# An Antibody on a Bacteroidota Regulatory Domain: A Study in Side-Chain Fit

## The starting complex

The target was a carboxypeptidase-like regulatory domain-containing protein from Bacteroidota, possibly one domain of a longer chain. The binder was an antibody Fv, with a heavy chain (HC) and a light chain (LC), each numbered sequentially from its first residue.

Target sequence: MKKLLYIFLFISFSAVSFSGNSDKEKKVIATTQKTLAGKITDVTGESIAGAKITINETGETFFADLEGNFKLTVKTDKVYSISINTIGFQPLEVKSNTLSLFSDLSLKELN

Starting binder sequence: VH: EVQLVESGGGLVQPGGSLRLSCAASGFTISARGIHWVRQAPGKGLEWVASILPSVEVTSYADSVKGRFTISADTSKNTAYLQMNSLRAEDTAVYYCARSRFNSLAYWGQGTLVTVSS VL: DIQMTQSPSSLSASVGDRVTITCRASQSINDRLAWYQQKPGKAPKLLIYSDDKLLSGVPSRFSGSRSGTDFTLTISSLQPEDFATYYCQQLLNVPVTFGQGTKVEIK

Predicted complex (target, then binder):
Amino acid sequence: MKKLLYIFLFISFSAVSFSGNSDKEKKVIATTQKTLAGKITDVTGESIAGAKITINETGETFFADLEGNFKLTVKTDKVYSISINTIGFQPLEVKSNTLSLFSDLSLKELN
Amino acid sequence: EVQLVESGGGLVQPGGSLRLSCAASGFTISARGIHWVRQAPGKGLEWVASILPSVEVTSYADSVKGRFTISADTSKNTAYLQMNSLRAEDTAVYYCARSRFNSLAYWGQGTLVTVSS
Amino acid sequence: DIQMTQSPSSLSASVGDRVTITCRASQSINDRLAWYQQKPGKAPKLLIYSDDKLLSGVPSRFSGSRSGTDFTLTISSLQPEDFATYYCQQLLNVPVTFGQGTKVEIK
């Protein structure tokens, strides 16, 4: 029954206690999201406000705040490509699996 | 000049509570990640908790989840670690640190917490 | 969770010696590796970030390198002030994890 009970499968990948099914245990099928967060900076570590952050595969867009900090959610079903763009800087592309909750991302200025 | 000053350490009985403070100067705490790292006597470094205040992100080590709460008061430029249900294994020097360059670039002097009967 | 395995746990060396400390990550962490120095009774100090970049004010005798998941801290000519405990640390994922430390002592 893959269709109607996916909600039941949130989060608990290591739990042995939810064995209400006599069927073989399966990993949670529901798409799990994780939070990525950090700061957009120049190469000297100074904050860059308002950089645009795009999950390339979905087109979802987020923005760094006035202090250069960002928070976004991304699915864990695969590795996503994330683009960071702002005026005056070279675009940066990173993979979602290279980010976590305290990730600094440095942009290089345009020549 | 960036500075971090911890306070609030002391002797407490098992099951007790304590609140640590990390007073920041030379930067605004809302703008940077703040981390608590502890070191038991004669042992290595262990990460405890982190906060990125402006986007309201927190994270905790499994050993402290449900017992410790990290927070920040931007009006006082201070981060806090509320420690409840303290255990003997929580005995350590507690450092607060500020991240930069994906690393803990600035550290306070530490404050000692002793959990003992 | 990402384990950081640091070796050796201790070493003895003389002033002027070349010292090498190794840290291995249990999985890829890209360049998200830092090195810290800690003297007794003091907070750790950041030396190297992004596996090979010296923090401003750190002497050039310190260097970092990476080969896959193996990271190396090198002190090219050990000085008296370099006798300390050194830690590696990853900040790719939570939980943030440190190596167990390497104590560098006077021979």
């Amino acid at each position: 029954m893959k269709k109607l009970l996916y909600i039941f499968l949130f989060i608990s990948f290591s739990a042995v206690s939810f064995s209400g099914n006599s069927d073989k245990e399966k990993k949670v099928i529901a798409t799990t999201q994780k939070t990525l967060a950090g700061k957009i900076t120049d190469v000297t570590g100074e904050s860059i406000a308002g950089a645009k952050i795009t999950i390339n595969e979905t087109g979802e867009t987020f923005f760094a705040d006035l202090e250069g900090n960002f928070k976004l959610t991304v699915k864990t079903d695969k590795v996503y490509s994330i683009s960071i763009n702002t005026i005056g800087f070279q675009p940066l592309e990173v993979k979602s699996n290279t980010l976590s909750l305290f990730s600094d991302l440095s942009l290089k200025e345009l020549n | 000049e960036v500075q971090l000053v911890e306070s609030g350490g002391g002797l407490v009985q098992p099951g007790g509570s304590l609140r640590l403070s990390c007073a920041a100067s030379g930067f605004t705490i809302s703008a940077r990640g703040i981390h608590w790292v502890r070191q038991a006597p004669g042992k290595g470094l262990e990460w405890v908790a982190s906060i990125l205040p402006s986007v309201e992100v927190t994270s905790y080590a499994d050993s402290v989840k449900g017992r410790f709460t990290i927070s920040a008061d931007t009006s006082k430029n201070t981060a806090y670690l509320q420690m409840n249900s303290l255990r003997a294994e929580d005995t350590a020097v507690y450092y607060c640190a500020r991240s930069r360059f994906n690393s803990l670039a600035y550290w306070g002097q530490g404050t000692l917490v002793t959990v003992s009967s | 969770d990402i384990q950081m395995t640091q070796s050796p746990s201790s070493l003895s060396a003389s002033v002027g010696d070349r010292v090498t400390i190794t840290c291995r990550a249990s999985q890829s962490i890209n360049d998200r590796l830092a090195w810290y120095q800690q003297k007794p009774g003091k907070a750790p100090k950041l030396l190297i970030y992004s596996d090979d970049k010296l923090l401003s004010g750190v002497p050039s005798r310190f260097s970092g390198s990476r080969s896959g998941t193996d990271f190396t801290l090198t002190i090219s000519s050990l000085q008296p002030e370099d006798f300390a405990t050194y830690y590696c640390q990853q900040l790719l994922n939570v939980p943030v994890t440190f190596g167990q430390g390497t104590k560098v002592e006077i021979k």

Structures and outcomes alike were computed: a structure prediction model supplied each pose, and its confidence in the interface stood in for the effect of each substitution. Nothing was measured, and whether any of these designs really binds is unknown.

In the starting model, HC supplied most of the contacts. Its first loop lay along target Lys39, Glu67 and Asn69, where the backbone of HC Ala31 hydrogen-bonded to Lys39 and Asn69. In the second loop, HC Leu52, Val55 and Val57 packed against a largely nonpolar stretch including target Ala37, Phe70 and Leu101. In the third, HC Arg100 formed a salt bridge with target Glu46, while HC Phe101 and Asn102 engaged Asp104. LC covered the neighboring segment, target Thr98 to Leu101, chiefly through Arg32, Leu92 and Val94.

## The heavy-chain loops

The first step combined HC Thr58Val + HC Phe101Pro. I'd call the pair a clear loser for predicted binding, and the baseline stayed as it was. HC Thr58, in the second loop, had only grazed target Leu101. HC Phe101, in the third, had packed on Thr44 and hydrogen-bonded through its backbone to Asp104. The model no longer placed either new residue with confidence. Loss of the aromatic side chain may have contributed, but the two substitutions were not separated.

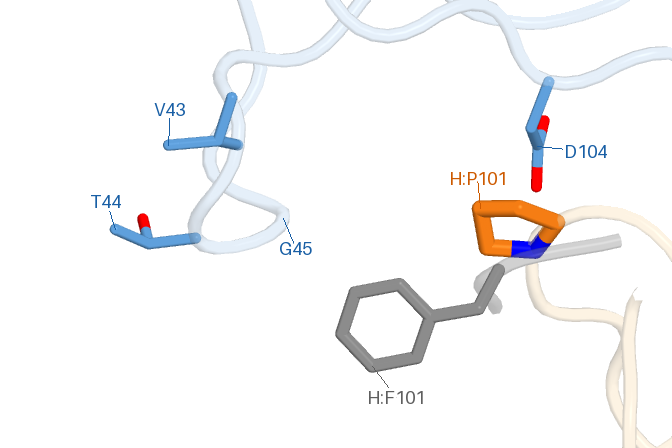
HC Phe101Pro near target Val43, Thr44, Gly45 and Asp104, with the old side chain in gray, the new one in orange and the target's residues in blue. The close-ups each come from a single predicted structure, whose polar contacts are dashed; the description keeps to bonds found in a majority of the models.

The next step was HC Ala31Met, in the first loop. All told, the variant was predicted to bind the target much more weakly, and the baseline was kept. HC Ala31 had made backbone hydrogen bonds to target Lys39 and Asn69 while its small side chain rested on Glu67. With methionine, the model gave no dependable placement. A plausible reading is that the longer side chain was too bulky for this spot.

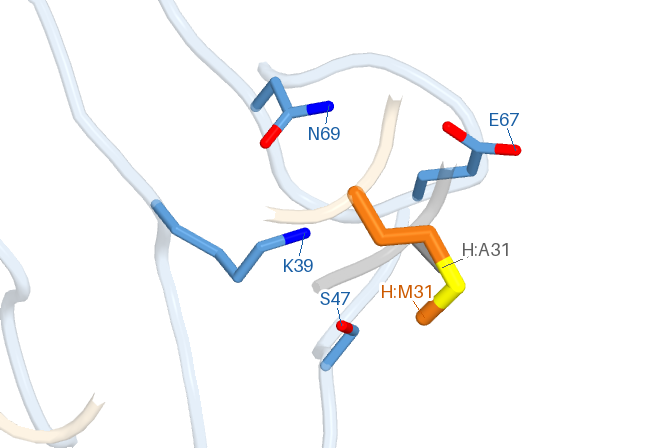
HC Ala31Met near target Lys39, Ser47, Glu67 and Asn69.

HC Ala31Gly + LC Asn93Asp followed. Against the target, the double variant was predicted to perform worse than the baseline, which was not replaced. HC Gly31 kept the backbone hydrogen bond to target Lys39 but lost the one to Asn69 and the packing on Glu67. LC Asp93 gained a salt bridge with target Lys34, a sensible pairing of opposite charges. Elsewhere, HC Leu52 lost its packing on Asn69 and HC Val57 its packing on Ala37. The new charge pair evidently did not make up for the rest, though the shares of the two substitutions remained unknown.

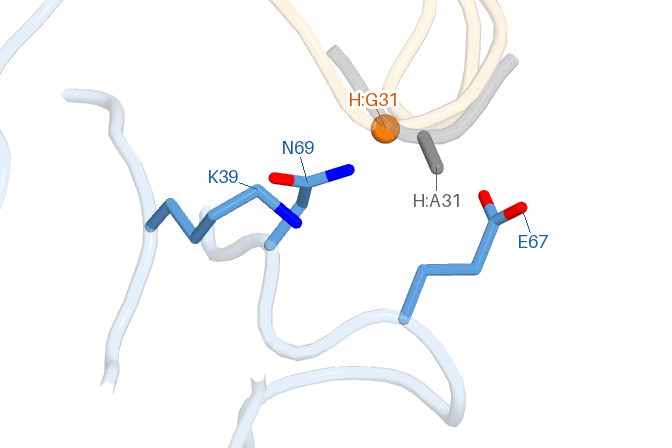
HC Ala31Gly near target Lys39, Glu67 and Asn69.

Attention then moved to the third loop, with HC Arg100Gln. I'd call it a winner for predicted binding, and it became the new baseline. On paper it gave up a good deal: arginine's salt bridge with target Glu46 and its side-chain hydrogen bond to the backbone of Thr44. Glutamine sat only lightly against Thr44, Gly45 and Asp104, and HC Ser30 lost a backbone hydrogen bond to Asn69. The contacts therefore do not explain the gain. One possibility is that a neutral polar side chain was easier to accommodate here than a full charge.

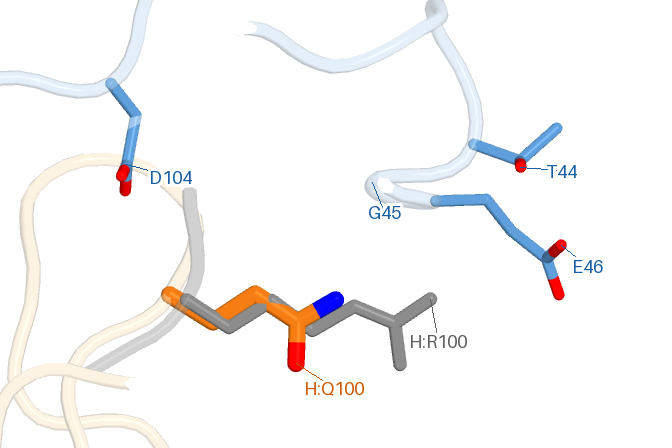
HC Arg100Gln near target Thr44, Gly45, Glu46 and Asp104.

## Around Phe102 and Lys39

LC Val94Tyr tested the third light-chain loop. All told, the variant was predicted to bind the target no differently, so the baseline stood. LC Val94 had packed on target Phe102; tyrosine packed on both Leu101 and Phe102. LC Asn30 gained a side-chain hydrogen bond to the backbone of Asn97, and LC Leu91 a backbone one to Ser100, while HC His35 lost its packing on Phe102. The larger aromatic surface may simply have been offset by that loss.

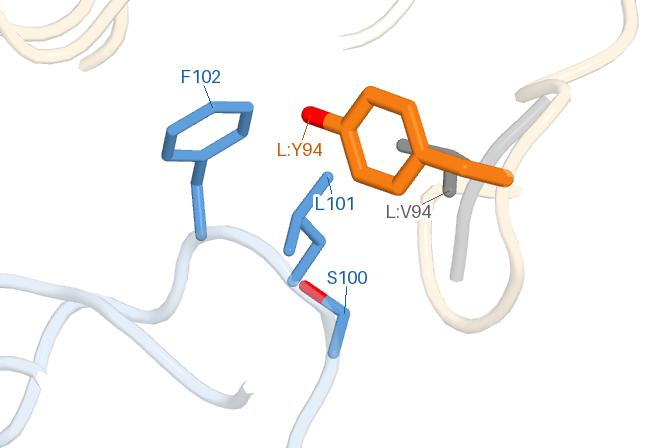
LC Val94Tyr near target Ser100, Leu101 and Phe102.

The following step joined HC Arg32Tyr + LC Leu91Tyr. Against the target, this variant was predicted to perform far worse than the baseline, which was retained. HC Arg32 had lain across target Lys39 despite their like charges, and its side chain had hydrogen-bonded to the backbone of Gly45. HC Tyr32 kept the packing but not that hydrogen bond. LC Tyr91 gained a backbone hydrogen bond to Ser100, and HC Asn102 gained packing on Ser103. Against this, HC Asn102 lost its backbone hydrogen bond to Asp104, and LC Val94 its packing on Phe102. Losing arginine's polar reach may have hurt, but the pair leaves the cause open.

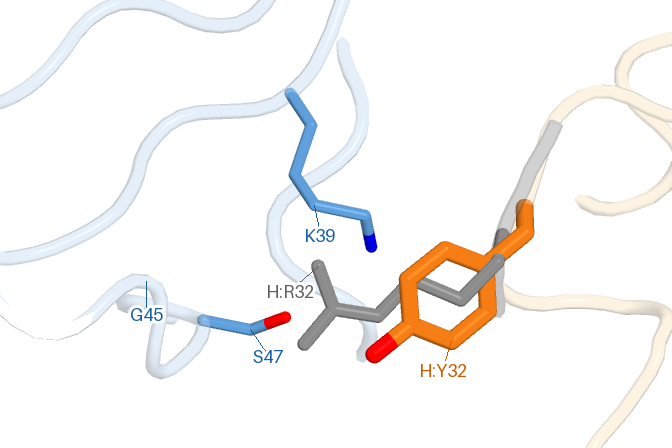
HC Arg32Tyr near target Lys39, Gly45 and Ser47.

HC Ala31Ser returned to the first loop. I'd call it neutral for predicted binding, and the baseline did not change. Serine kept every contact alanine had made: the backbone hydrogen bonds to target Lys39 and Asn69, and the packing on Glu67. Being only slightly larger than alanine, it probably fitted the same space.

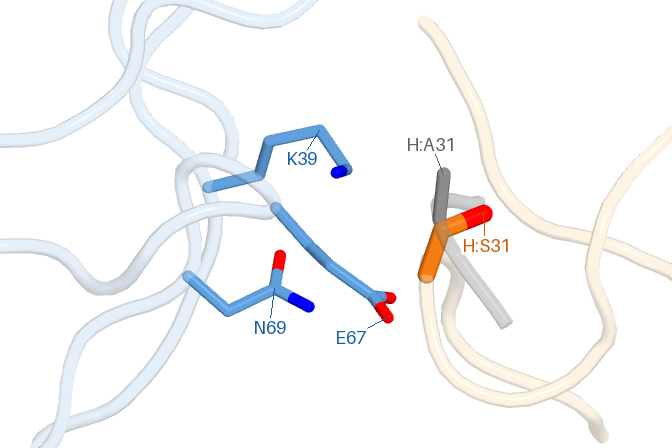
HC Ala31Ser near target Lys39, Glu67 and Asn69.

## The Glu46 corner and the Thr98 segment

Next came HC Gln100Arg + LC Val94Gly. All told, the double variant was predicted to bind the target much more weakly, and the baseline was unchanged. HC Arg100 recovered the salt bridge with target Glu46 and the hydrogen bond to the Thr44 backbone. LC Gly94, with no side chain to offer, lost the packing on Phe102. HC Arg32 also lost its hydrogen bond to the Gly45 backbone, and HC Ser54 its packing on Glu67, although HC Ser59 newly packed on Phe102 and LC Leu92 gained a backbone hydrogen bond to Ser100. The earlier single substitution at HC 100 had also disfavored arginine, but how much each change contributed here cannot be told.

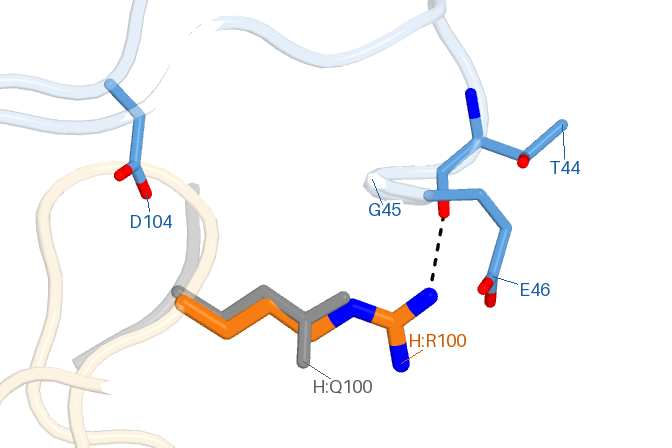
HC Gln100Arg near target Thr44, Gly45, Glu46 and Asp104.

LC Asn30Leu changed the first light-chain loop. Against the target, the variant was predicted to perform better than the baseline and took its place. LC Asn30 had only brushed target Thr98, whereas leucine packed on it. LC Leu92 lost a backbone hydrogen bond to Ser100. The likely benefit was a nonpolar side chain with more surface to rest against the threonine.

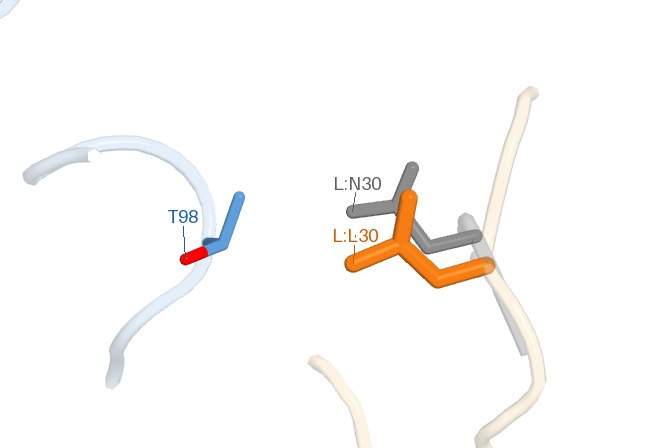
LC Asn30Leu near target Thr98.

LC Val94Tyr was then tried again, now alongside LC Leu30. I'd call it a clear loser for predicted binding in this setting, and the baseline was kept. Valine and tyrosine both packed on target Leu101 and Phe102, and the only other recorded change was that HC Phe101 lost its packing on Thr44. The contacts do not account for so large a drop, or for the contrast with the earlier neutral result.

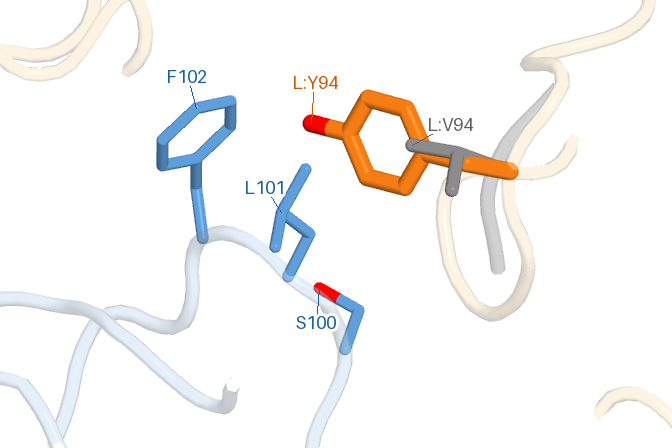
LC Val94Tyr near target Ser100, Leu101 and Phe102, with the old binder laid onto the new pose.

## The second and third heavy-chain loops

HC Thr58Asp + HC Ser99Gln came next. All told, the double variant was predicted to bind the target more strongly, and it became the baseline. HC Asp58 touched target Leu101 and Phe102 only lightly, much as threonine had touched Leu101. HC Ser99 had made no steady contact, while HC Gln99 hydrogen-bonded through its side chain to the Phe102 backbone and to Asp104, and packed on Asp104. Glutamine's longer polar side chain is the more visible explanation, but neither substitution was tested alone.

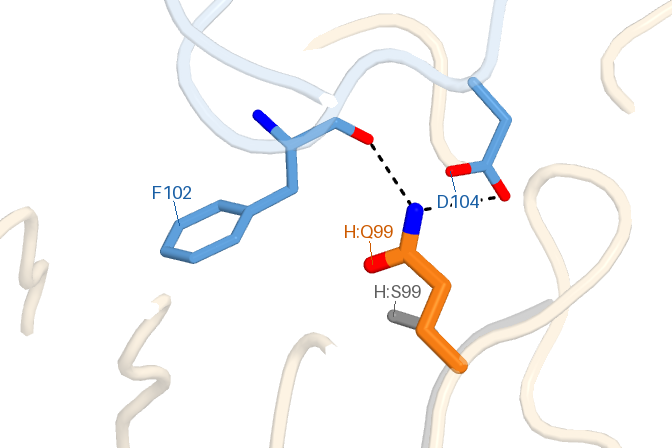
HC Ser99Gln near target Phe102 and Asp104.

HC Ser30Tyr followed, at the edge of the first loop. Against the target, the variant was predicted to perform on par with the baseline, which stayed in place. HC Ser30 had lightly touched target Glu67 and Asn69; tyrosine packed on Glu67. LC Asn93 meanwhile lost its hydrogen bond to Ser100, which may have cancelled the added contact.

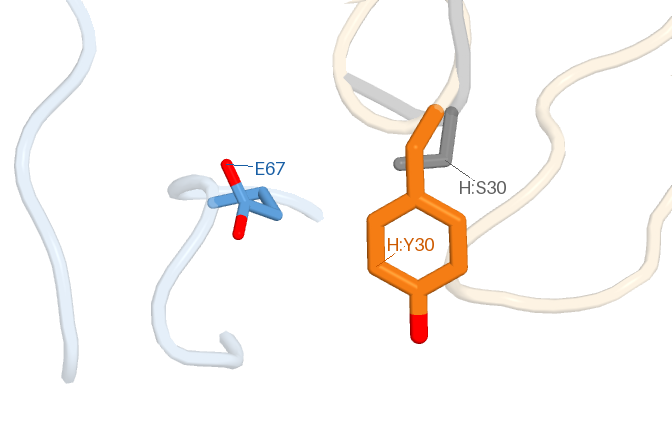
HC Ser30Tyr near target Glu67.

HC Ile51Thr + HC Leu52Tyr altered the second loop. I'd call the pair a loser for predicted binding, and the baseline was retained. HC Thr51, like isoleucine, came only lightly against target Phe102. HC Tyr52 preserved leucine's packing on Gly38, Asn69 and Phe102 and added hydrogen bonds to the Gly38 backbone and to Asn69. The neighbors shifted, however: HC Ala31 lost its backbone hydrogen bond to Asn69, HC Ser54 its hydrogen bond to Asp65, and HC Val55 its packing on Phe70. New packing by HC Ser54 on Asn69, HC Val55 on Ala37 and HC Gln99 on Phe102 did not compensate. The larger, more polar tyrosine may have disturbed a settled loop, though HC Ile51Thr could also have played a part.

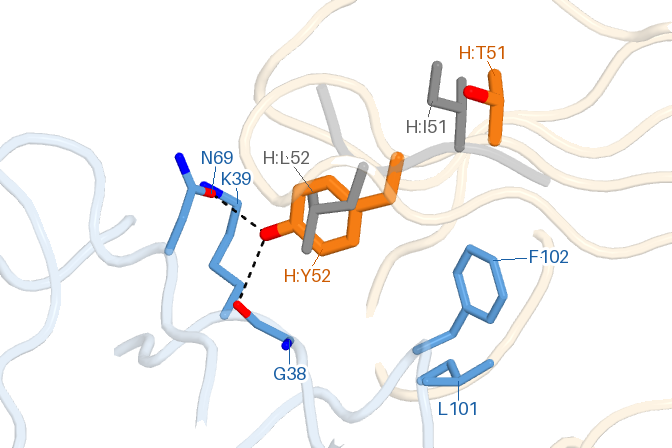
HC Leu52Tyr + HC Ile51Thr near target Gly38, Lys39, Asn69, Leu101 and Phe102.

## The Lys39 and Asn69 contact, with Thr98 beside it

HC Ala31Pro was the next substitution. All told, the variant was predicted to bind the target much more weakly, and the baseline held. Proline kept the backbone hydrogen bonds to target Lys39 and Asn69 and the packing on Glu67, so its own contacts do not explain the fall. Farther away, HC Arg32 lost its hydrogen bond to the Gly45 backbone, HC Phe101 its packing on Gly45, and LC Asn93 its hydrogen bond to Ser100. Proline's rigidity may have strained the loop.

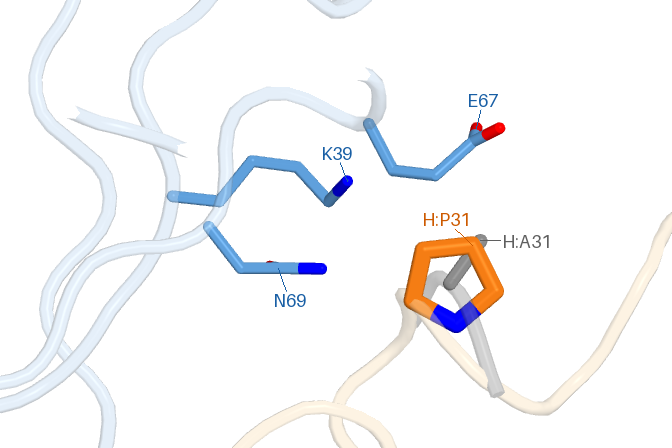
HC Ala31Pro near target Lys39, Glu67 and Asn69.

HC Ala31Ser + LC Leu92Lys was also tried. Against the target, the double variant was predicted to perform on par with the baseline, which was not replaced. HC Ser31 again reproduced alanine's contacts. LC Lys92 kept the packing on target Thr98 and added a side-chain hydrogen bond to the Asn97 backbone. LC Val94 gained packing on Leu101, while LC Asn93 lost its hydrogen bond to Ser100. These gains and losses may have roughly balanced.

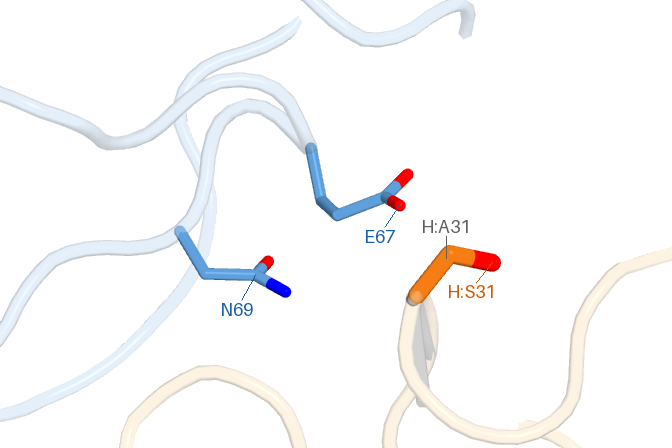
HC Ala31Ser near target Glu67 and Asn69.

## The best design and what this target wants

The best design carried HC Arg100Gln, LC Asn30Leu, HC Thr58Asp and HC Ser99Gln, and was predicted to bind far better than the starting antibody.

Best binder sequence: VH: EVQLVESGGGLVQPGGSLRLSCAASGFTISARGIHWVRQAPGKGLEWVASILPSVEVDSYADSVKGRFTISADTSKNTAYLQMNSLRAEDTAVYYCARQQFNSLAYWGQGTLVTVSS VL: DIQMTQSPSSLSASVGDRVTITCRASQSILDRLAWYQQKPGKAPKLLIYSDDKLLSGVPSRFSGSRSGTDFTLTISSLQPEDFATYYCQQLLNVPVTFGQGTKVEIK

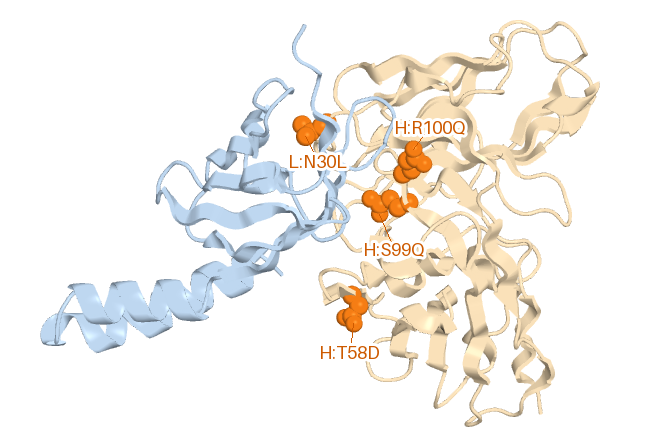
The whole final complex, with the target in pale blue, the binder in pale orange and the side chains that differ from the start as orange spheres.

The predictions favored a small residue at HC 31, beside target Lys39, Glu67 and Asn69. Alanine and serine were equivalent there, methionine and proline were strongly disfavored, and glycine fared worse only in a paired test. At HC 100, neutral glutamine was preferred to arginine, even though arginine could pair with Glu46: an extra salt bridge was no guarantee of a better prediction. At HC 99, a long polar side chain able to reach Asp104 and the Phe102 backbone looked promising, with the credit shared with HC Asp58.

Around Phe102 and the nonpolar stretch near it, the best design kept HC Leu52, Val55 and Val57, and the one substitution tried among them, HC Leu52Tyr in a pair, was unfavorable. HC Phe101 and Arg32 were also best left alone, though each was changed only alongside another residue. On the light chain, nonpolar leucine at position 30 suited Thr98, and LC 92 tolerated lysine in a paired test. Valine was the safer choice at LC 94, since tyrosine there ranged from neutral to strongly unfavorable depending on the background. The predictions advised against bulk or rigidity at HC 31, and against judging a substitution by its count of new contacts alone.